The target is a helix-turn-helix protein from Micromonosporaceae: MLEHFAEELRLARATAGMSQAALAEALSYSGALVAKVETSERRPSLDFARRCDAVFQADGRFERIQRRISRETVVPWFRDWAGIEQETTALRWFEPLCVPGLLQTEGYARALLTGGGLFAPDEIEQQVSTRLDRQALLARDRPPLLTALIDEHVLRRTVGGPEVMREQIQHLVKLGSAFPRVRIQVVPTSAGAYVGLGGPFVIASAASGKVCLVPVRLLG

The starting nanobody, numbered sequentially along its chain, is: QVQLVESVGGLVQPGDSLRLSCAASGPRFDMLTVAWFRQVPGKEREFVSHIRYNDKTEYADSVEGRFTISRDSAKRTVYLQMNTLAPEDTAAYYCAAVVSFRLTLVEPEQYDSWGQGTLVTVSS

Co-folded model of the target and the binder:
Amino acid sequence: MLEHFAEELRLARATAGMSQAALAEALSYSGALVAKVETSERRPSLDFARRCDAVFQADGRFERIQRRISRETVVPWFRDWAGIEQETTALRWFEPLCVPGLLQTEGYARALLTGGGLFAPDEIEQQVSTRLDRQALLARDRPPLLTALIDEHVLRRTVGGPEVMREQIQHLVKLGSAFPRVRIQVVPTSAGAYVGLGGPFVIASAASGKVCLVPVRLLG
Amino acid sequence: QVQLVESVGGLVQPGDSLRLSCAASGPRFDMLTVAWFRQVPGKEREFVSHIRYNDKTEYADSVEGRFTISRDSAKRTVYLQMNTLAPEDTAAYYCAAVVSFRLTLVEPEQYDSWGQGTLVTVSS
Repeated sequence: MLEHFAEELRLARATAGMSQAALAEALSYSGALVAKVETSERRPSLDFARRCDAVFQADGRFERIQRRISRETVVPWFRDWAGIEQETTALRWFEPLCVPGLLQTEGYARALLTGGGLFAPDEIEQQVSTRLDRQALLARDRPPLLTALIDEHVLRRTVGGPEVMREQIQHLVKLGSAFPRVRIQVVPTSAGAYVGLGGPFVIASAASGKVCLVPVRLLG
Repeated sequence: QVQLVESVGGLVQPGDSLRLSCAASGPRFDMLTVAWFRQVPGKEREFVSHIRYNDKTEYADSVEGRFTISRDSAKRTVYLQMNTLAPEDTAAYYCAAVVSFRLTLVEPEQYDSWGQGTLVTVSS
């Protein structure tokens, strides 16, 4: 998909008779970024793709390719999750196995995905990047109300060694204090059996009133 | 809602040092990534350095080893210590901020709060 975007961009630019520098000026991006997108060395952002559509009057073509790039970097069982996140006003995240992906540090996410053994090194870096990009949800103008119920054993498992895990715990504290709409709660061992023992899941509520149960598989 | 105020720049000679500061007001200072960009008239803004919410730093190749970025949380201020200044460092310097957990934060479009800019001139 990255190469497809690059090929379409090169073709559209050549057809319009534009240099990379002229295109960069028209897009309000650097010429270096345009060159790297055209060589598949950089992933195009949604903003970049939309501006390409405007400059070339491509009727949303670049945005459609970019959205496939974004969807194809998510594991298949999460394919629809990105659309749900964009419309969500509240998230209730029940996590018995690991720190919720929206709350992971880079070091924790990398350690978790490395230890899982399912991905090559390049795939791990891409999955880490995608996971960290999802966290922008917490920083948008109207963030969803996030209530995260984390099993006590999640916090006791040292993922990535003591320093990585300490950084992850400190990050949870910072998120809870800096973001009023982030509520982090711990399910203690003394609670006994509870619904989260069946595996992680998220209850997503949209402004439309839709409520969606989304299973969380494979490491958050 | 984050507001950024840069210190006054200056006119210096080659080899001199200068320290810029960027004072931040508003919520969530501890979660901000704060960056310095610079711009020479007629060119695009160039990444200089950033310090992330977790205190990791990054520098452009052209300034690495000469410039140091740091954060003082008590003063809610980010500093850029610029050593061994050369004429090619002459530019308008801009402080920028964002709350973002992305791995790469070196493009101006990724930042949503900007200071007014301050001029640094290194005489030839």

All structures and binding effects described here are computed predictions rather than measurements.

## Design 1: Y53->R/E107->Y

The binder's Y53, in CDR2, rests against the target's H171, while its E107, in CDR3, has no steady partner. With both swapped, the design ranks worse and cannot be placed reliably on the target. Losing the ring beside H171 may matter, but either swap could be responsible.

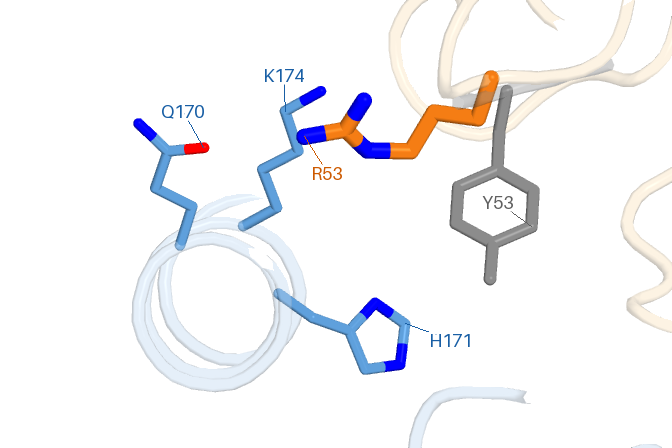
Y53->R overlaid on the parent's pose near target Q170, H171 and K174, with the old side chain gray, the new one orange and target residues blue. These views use one predicted model apiece and draw its polar contacts as dashes; the text counts only contacts that most of the models share.

## Design 2: R28->Y

In CDR1, R28 lies against the target's F179. Tyrosine leaves predicted binding essentially unchanged, so the parent stays. The ring touches both A139 and F179, but the pose shifts and binder L103 loses target L132. The gain and loss may cancel.

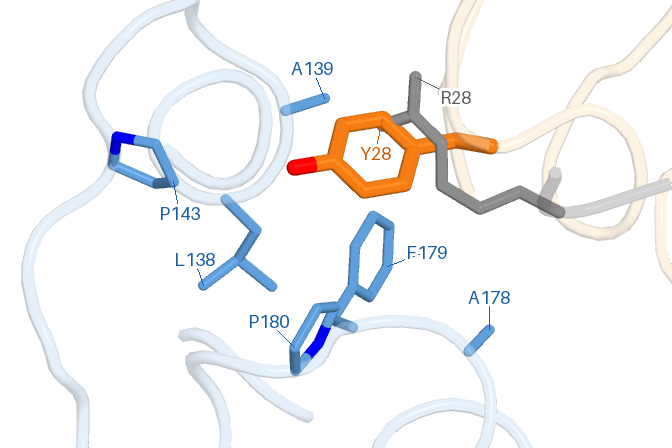
R28->Y beside target A139 and F179.

## Design 3: L103->E

The binder's L103, in CDR3, contacts target E106, V128, S129 and L132. Glutamate ranks about the same and is not kept. It still touches E106, bringing its negative charge near that residue and E167. In the shifted pose, binder R102 gains a hydrogen bond to target S129 and contact with L132, perhaps offsetting the repulsion.

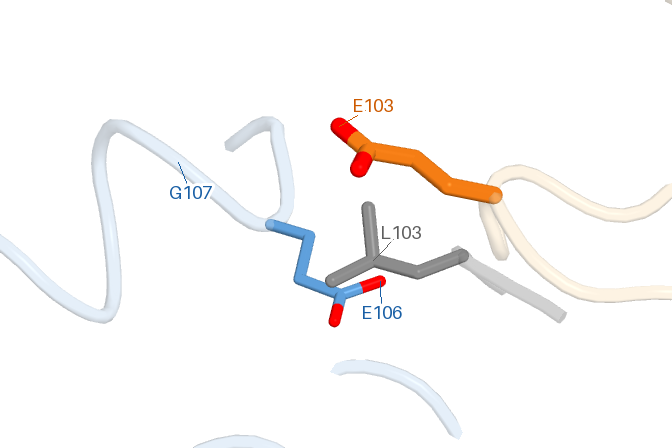
L103->E near target E106 and G107, with the parent overlaid on the new pose.

## Design 4: N54->I

N54, in CDR2, only grazes the target's E167. The predicted effect of isoleucine is negative, and no dependable pose emerges. A greasy side chain may be poorly suited beside a carboxylate, though there are no contacts to confirm this.

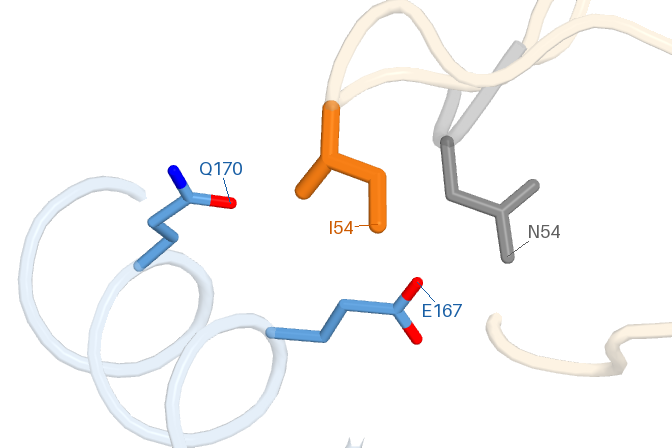
N54->I near target E167 and Q170.

## Design 5: R102->K

R102, in CDR3, sits against the target's D133 and forms a salt bridge with it. Lysine improves predicted binding, and this design becomes the parent. The contact and salt bridge both persist, so the interactions alone do not explain the gain.

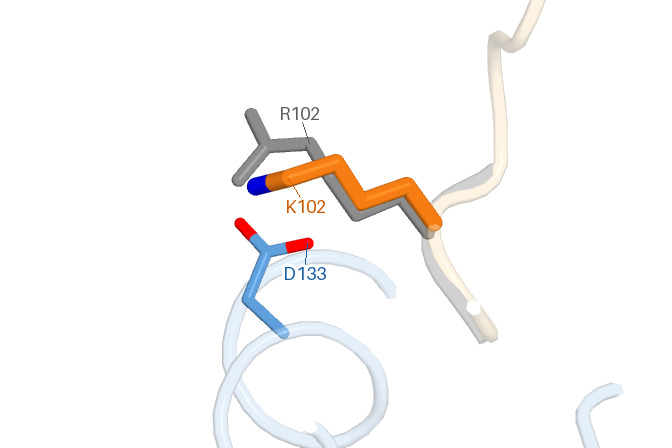
R102->K beside target D133.

## Design 6: R28->Y/L103->S

In this parent, R28 touches target F179, and L103 touches target E106, S129 and L132. Predicted affinity is higher with the pair of swaps, and both carry forward.

Y28 spans A139 and F179, while S103 hydrogen-bonds to E106 through its side chain and backbone. A small hydroxyl plausibly suits that carboxylate better than leucine does. The pose also shifts: binder Q1 and K102 gain hydrogen bonds to target D141 and S129, respectively, and binder Y53 loses one to H171. R28->Y was neutral on the earlier parent, which hints at a role for serine without isolating it.

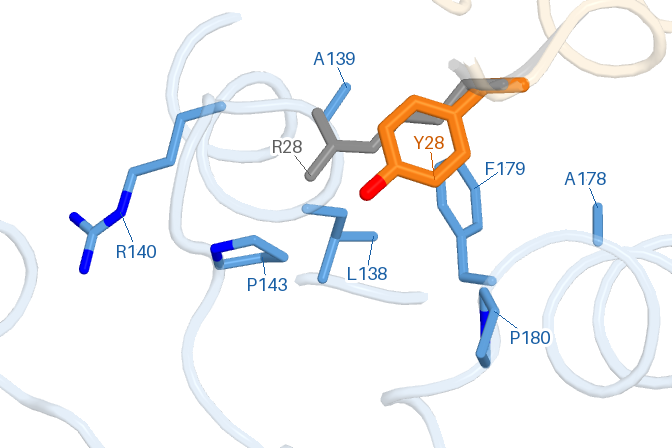
R28->Y near target A139 and F179, with the parent overlaid on the new pose.

## Design 7: V99->Y/F101->L

Within CDR3, V99 touches only target A139, while F101 reaches Q135, H171, L175 and F179. The double swap ranks better and becomes the parent.

Y99 now covers Q135, A139 and F179, and L101 meets target T105 and H171. The pose moves, and binder Q1 gives up its hydrogen bond. An aromatic ring may fit this patch better from position 99, although the swaps cannot be credited separately.

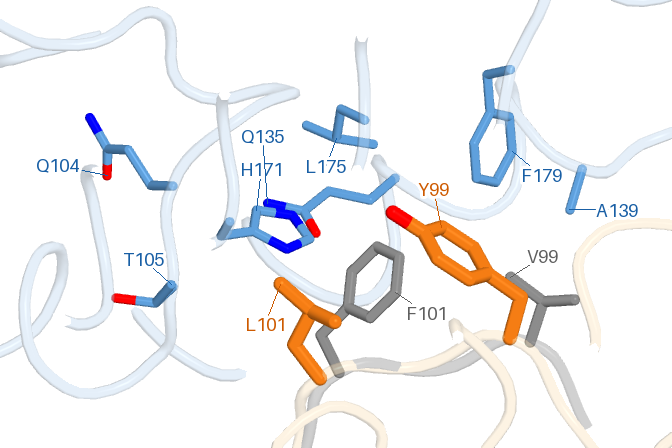
V99->Y/F101->L among target T105, Q135, A139, H171 and F179.

## Design 8: Y53->F

The binder's Y53 now makes a backbone hydrogen bond to target K174. Removing its hydroxyl sharply reduces predicted binding. F53 leans on H171 and K174, but the bond is gone. Since phenylalanine has the same backbone, the hydroxyl may act indirectly, by helping to position the loop.

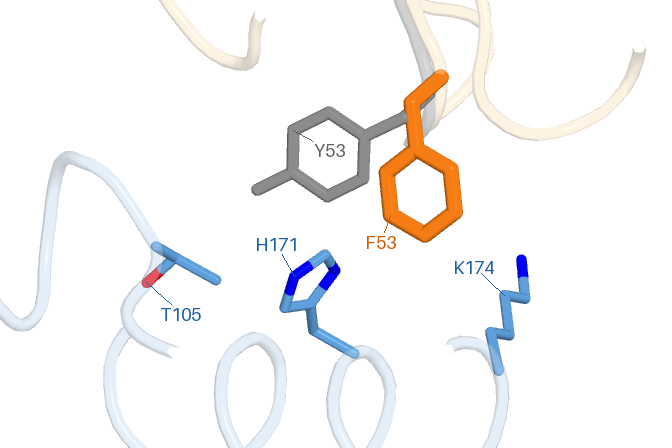
Y53->F near target T105, H171 and K174.

## Design 9: K102->R

The binder's K102 hydrogen-bonds to target S129, lies along S129 and L132, and forms a salt bridge with D133. Going back to arginine lowers predicted affinity. All those interactions survive, leaving the cause unclear, but the preference for lysine agrees with design 5.

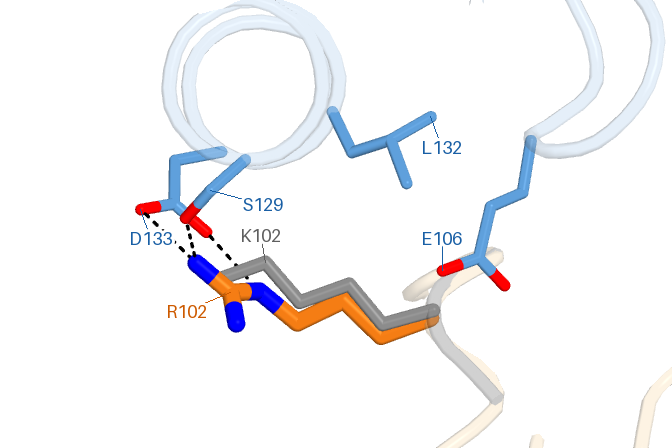
K102->R beside target S129, L132 and D133.

## Design 10: D30->E/Y53->W/D112->Q

D30 in CDR1 and Y53 in CDR2 each make a backbone hydrogen bond to target K174, while D112 in CDR3 has no lasting contact. The predicted effect is positive, and all three swaps join the parent.

W53 keeps its backbone bond and spreads across target T105, E167, Q170, H171 and K174, as binder L101 lets go of T105. Neither E30 nor Q112 steadily engages the target. The broad indole is therefore the likeliest contributor, though it is not tested alone.

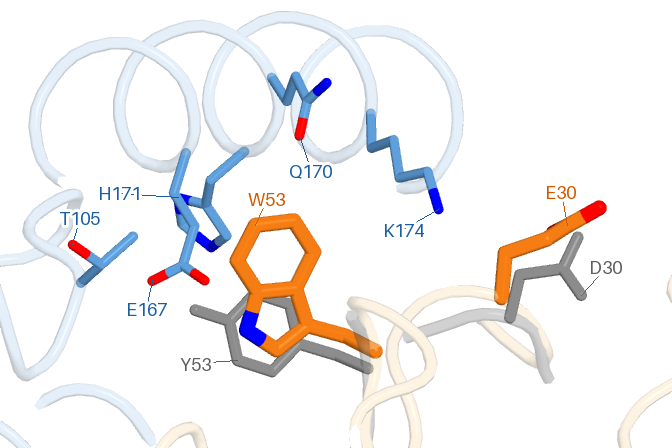
D30->E/Y53->W near target T105, E167, Q170, H171 and K174.

## Design 11: Y28->I/L101->G

The parent's Y28 covers target A139 and F179, and its L101 touches H171. With these two smaller side chains, the design ranks worse. I28 retains only F179, and G101 merely brushes target E106. Binder M31 picks up H171, while W53 loses Q170. Thinner packing at either swapped site could account for the decline.

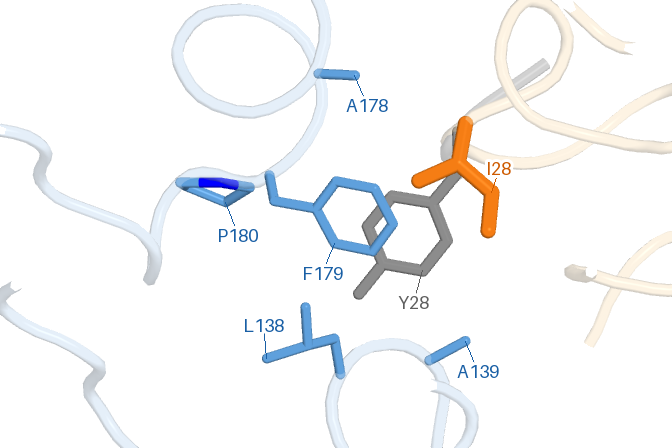
Y28->I beside target A139 and F179.

## Design 12: Y28->R/K102->R

These swaps restore two starting residues, replacing Y28 against target A139 and F179, and K102 against target S129, L132 and D133. Predicted affinity is much lower. Both arginines keep those partners, and R102 even adds a hydrogen bond to the backbone of S129. The contacts do not account for the drop, though design 9 suggests that R102 contributes.

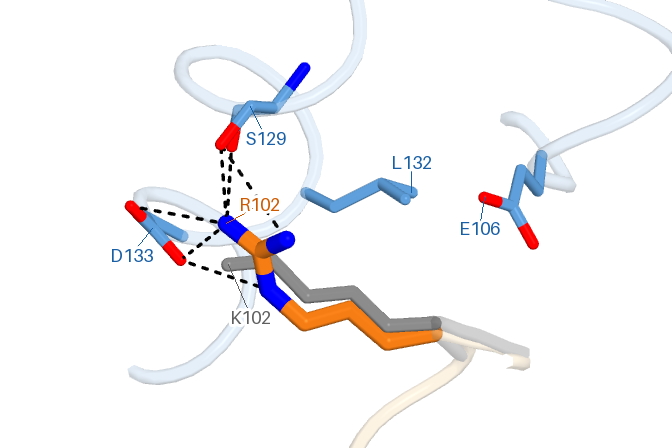
K102->R near target E106, S129, L132 and D133.

## Design 13: Y99->L/S103->D

The binder's Y99 lies across target Q135, A139 and F179, and its S103 hydrogen-bonds to E106. Swapping both has a strongly negative predicted effect.

L99 trades Q135 for L138. D103 keeps the backbone bond but loses the side-chain one, and sets a negative charge beside E106. Binder Y28 also slips off A139. Repulsion and loss of the ring are both plausible causes, although glutamate at 103 was tolerated in place of leucine in design 3.

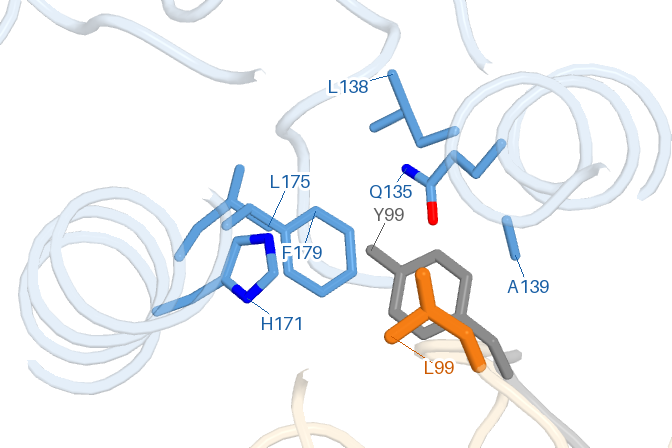
Y99->L among target Q135, L138, A139 and F179.

## Design 14: W53->F/Y99->M

In the parent, W53 spans target T105, E167, Q170, H171 and K174, while Y99 meets Q135, A139 and F179. This design ranks far worse. F53 reaches only H171 and K174 and lacks the backbone bond, just as in design 8. M99 touches L138 and A139 but misses Q135 and F179. Both sites probably suffer from reduced aromatic surface.

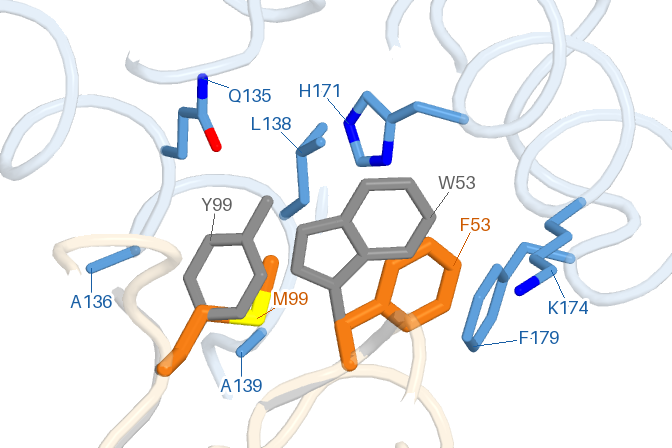
W53->F/Y99->M near target L138, A139, H171 and K174, with the parent overlaid on the new pose.

## Design 15: Y99->L/S103->R

Leucine again replaces the Y99 ring on target Q135, A139 and F179, while arginine replaces the serine bonded to target E106. Predicted binding is greatly reduced.

L99 once more exchanges Q135 for L138. Arginine might be expected to pair with E106, but R103 keeps only the backbone bond and lands near the target's positively charged R110. Because designs 13 and 15 share Y99->L, neither isolates the cost of a charge at 103.

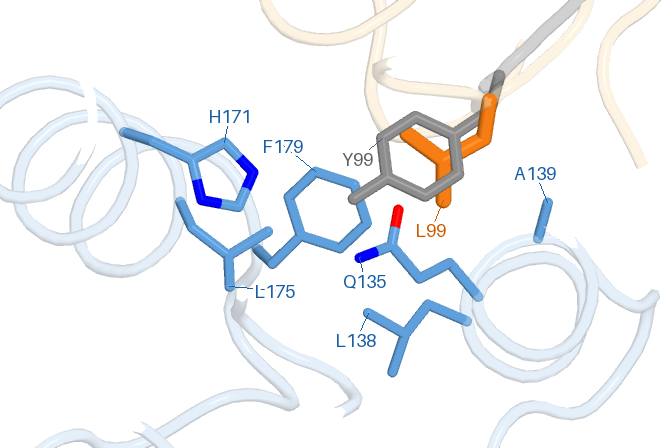
Y99->L beside target Q135, L138, A139 and F179.

## Design 16: Y28->I/L101->Y/S103->Y

The parent's Y28 contacts target A139 and F179, its L101 meets H171, and its S103 bonds to E106. The triple swap ranks far worse, with no trustworthy placement on the target. Two added rings may crowd CDR3, but without a pose that remains a guess.

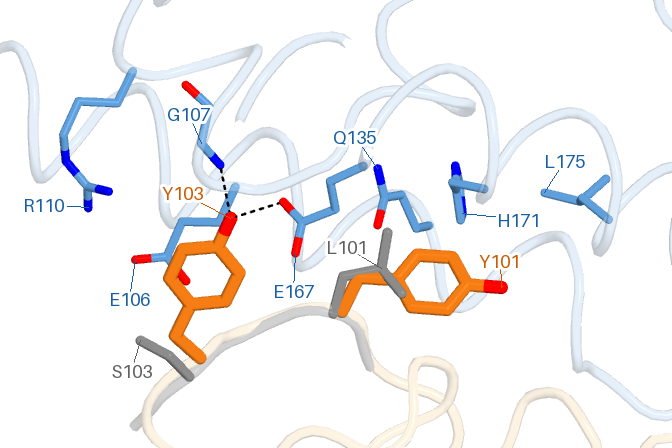
L101->Y/S103->Y near target E106, R110, Q135 and H171.

## What this target wants

Design 10 is the best overall, ranking far better than the start with a confidently predicted interface. It carries R28->Y/D30->E/Y53->W/V99->Y/F101->L/R102->K/L103->S/D112->Q.

Its sequence is: QVQLVESVGGLVQPGDSLRLSCAASGPYFEMLTVAWFRQVPGKEREFVSHIRWNDKTEYADSVEGRFTISRDSAKRTVYLQMNTLAPEDTAAYYCAAVYSLKSTLVEPEQYQSWGQGTLVTVSS

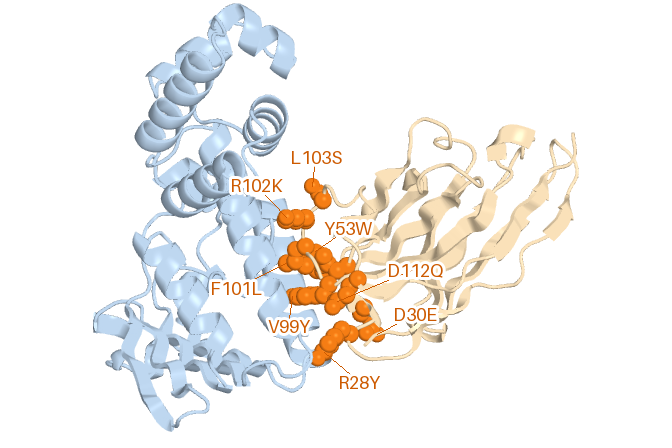
The final complex, with the target pale blue, the binder pale orange and side chains that differ from the start as orange spheres.

The predictions favor large aromatics on two target patches. Binder W53 covers the area around H171 and K174, with L101 also touching H171. Binder Y28 and Y99 share A139 and F179, while M31 links the patches by contacting K174, L175, A178 and F179.

The target's acidic residues call for well-matched polar partners: lysine at binder position 102 for D133 and nearby S129, and a small hydrogen-bond donor, serine, at 103 for E106. Binder N54 and K56 meet target E167 with a hydrogen bond and a salt bridge, respectively.

Single swaps argue against phenylalanine at 53, isoleucine at 54 and arginine at 102. Combined swaps suggest, less directly, avoiding the loss of tyrosine at 28 or 99, glycine or tyrosine at 101, and charged or bulky replacements for S103.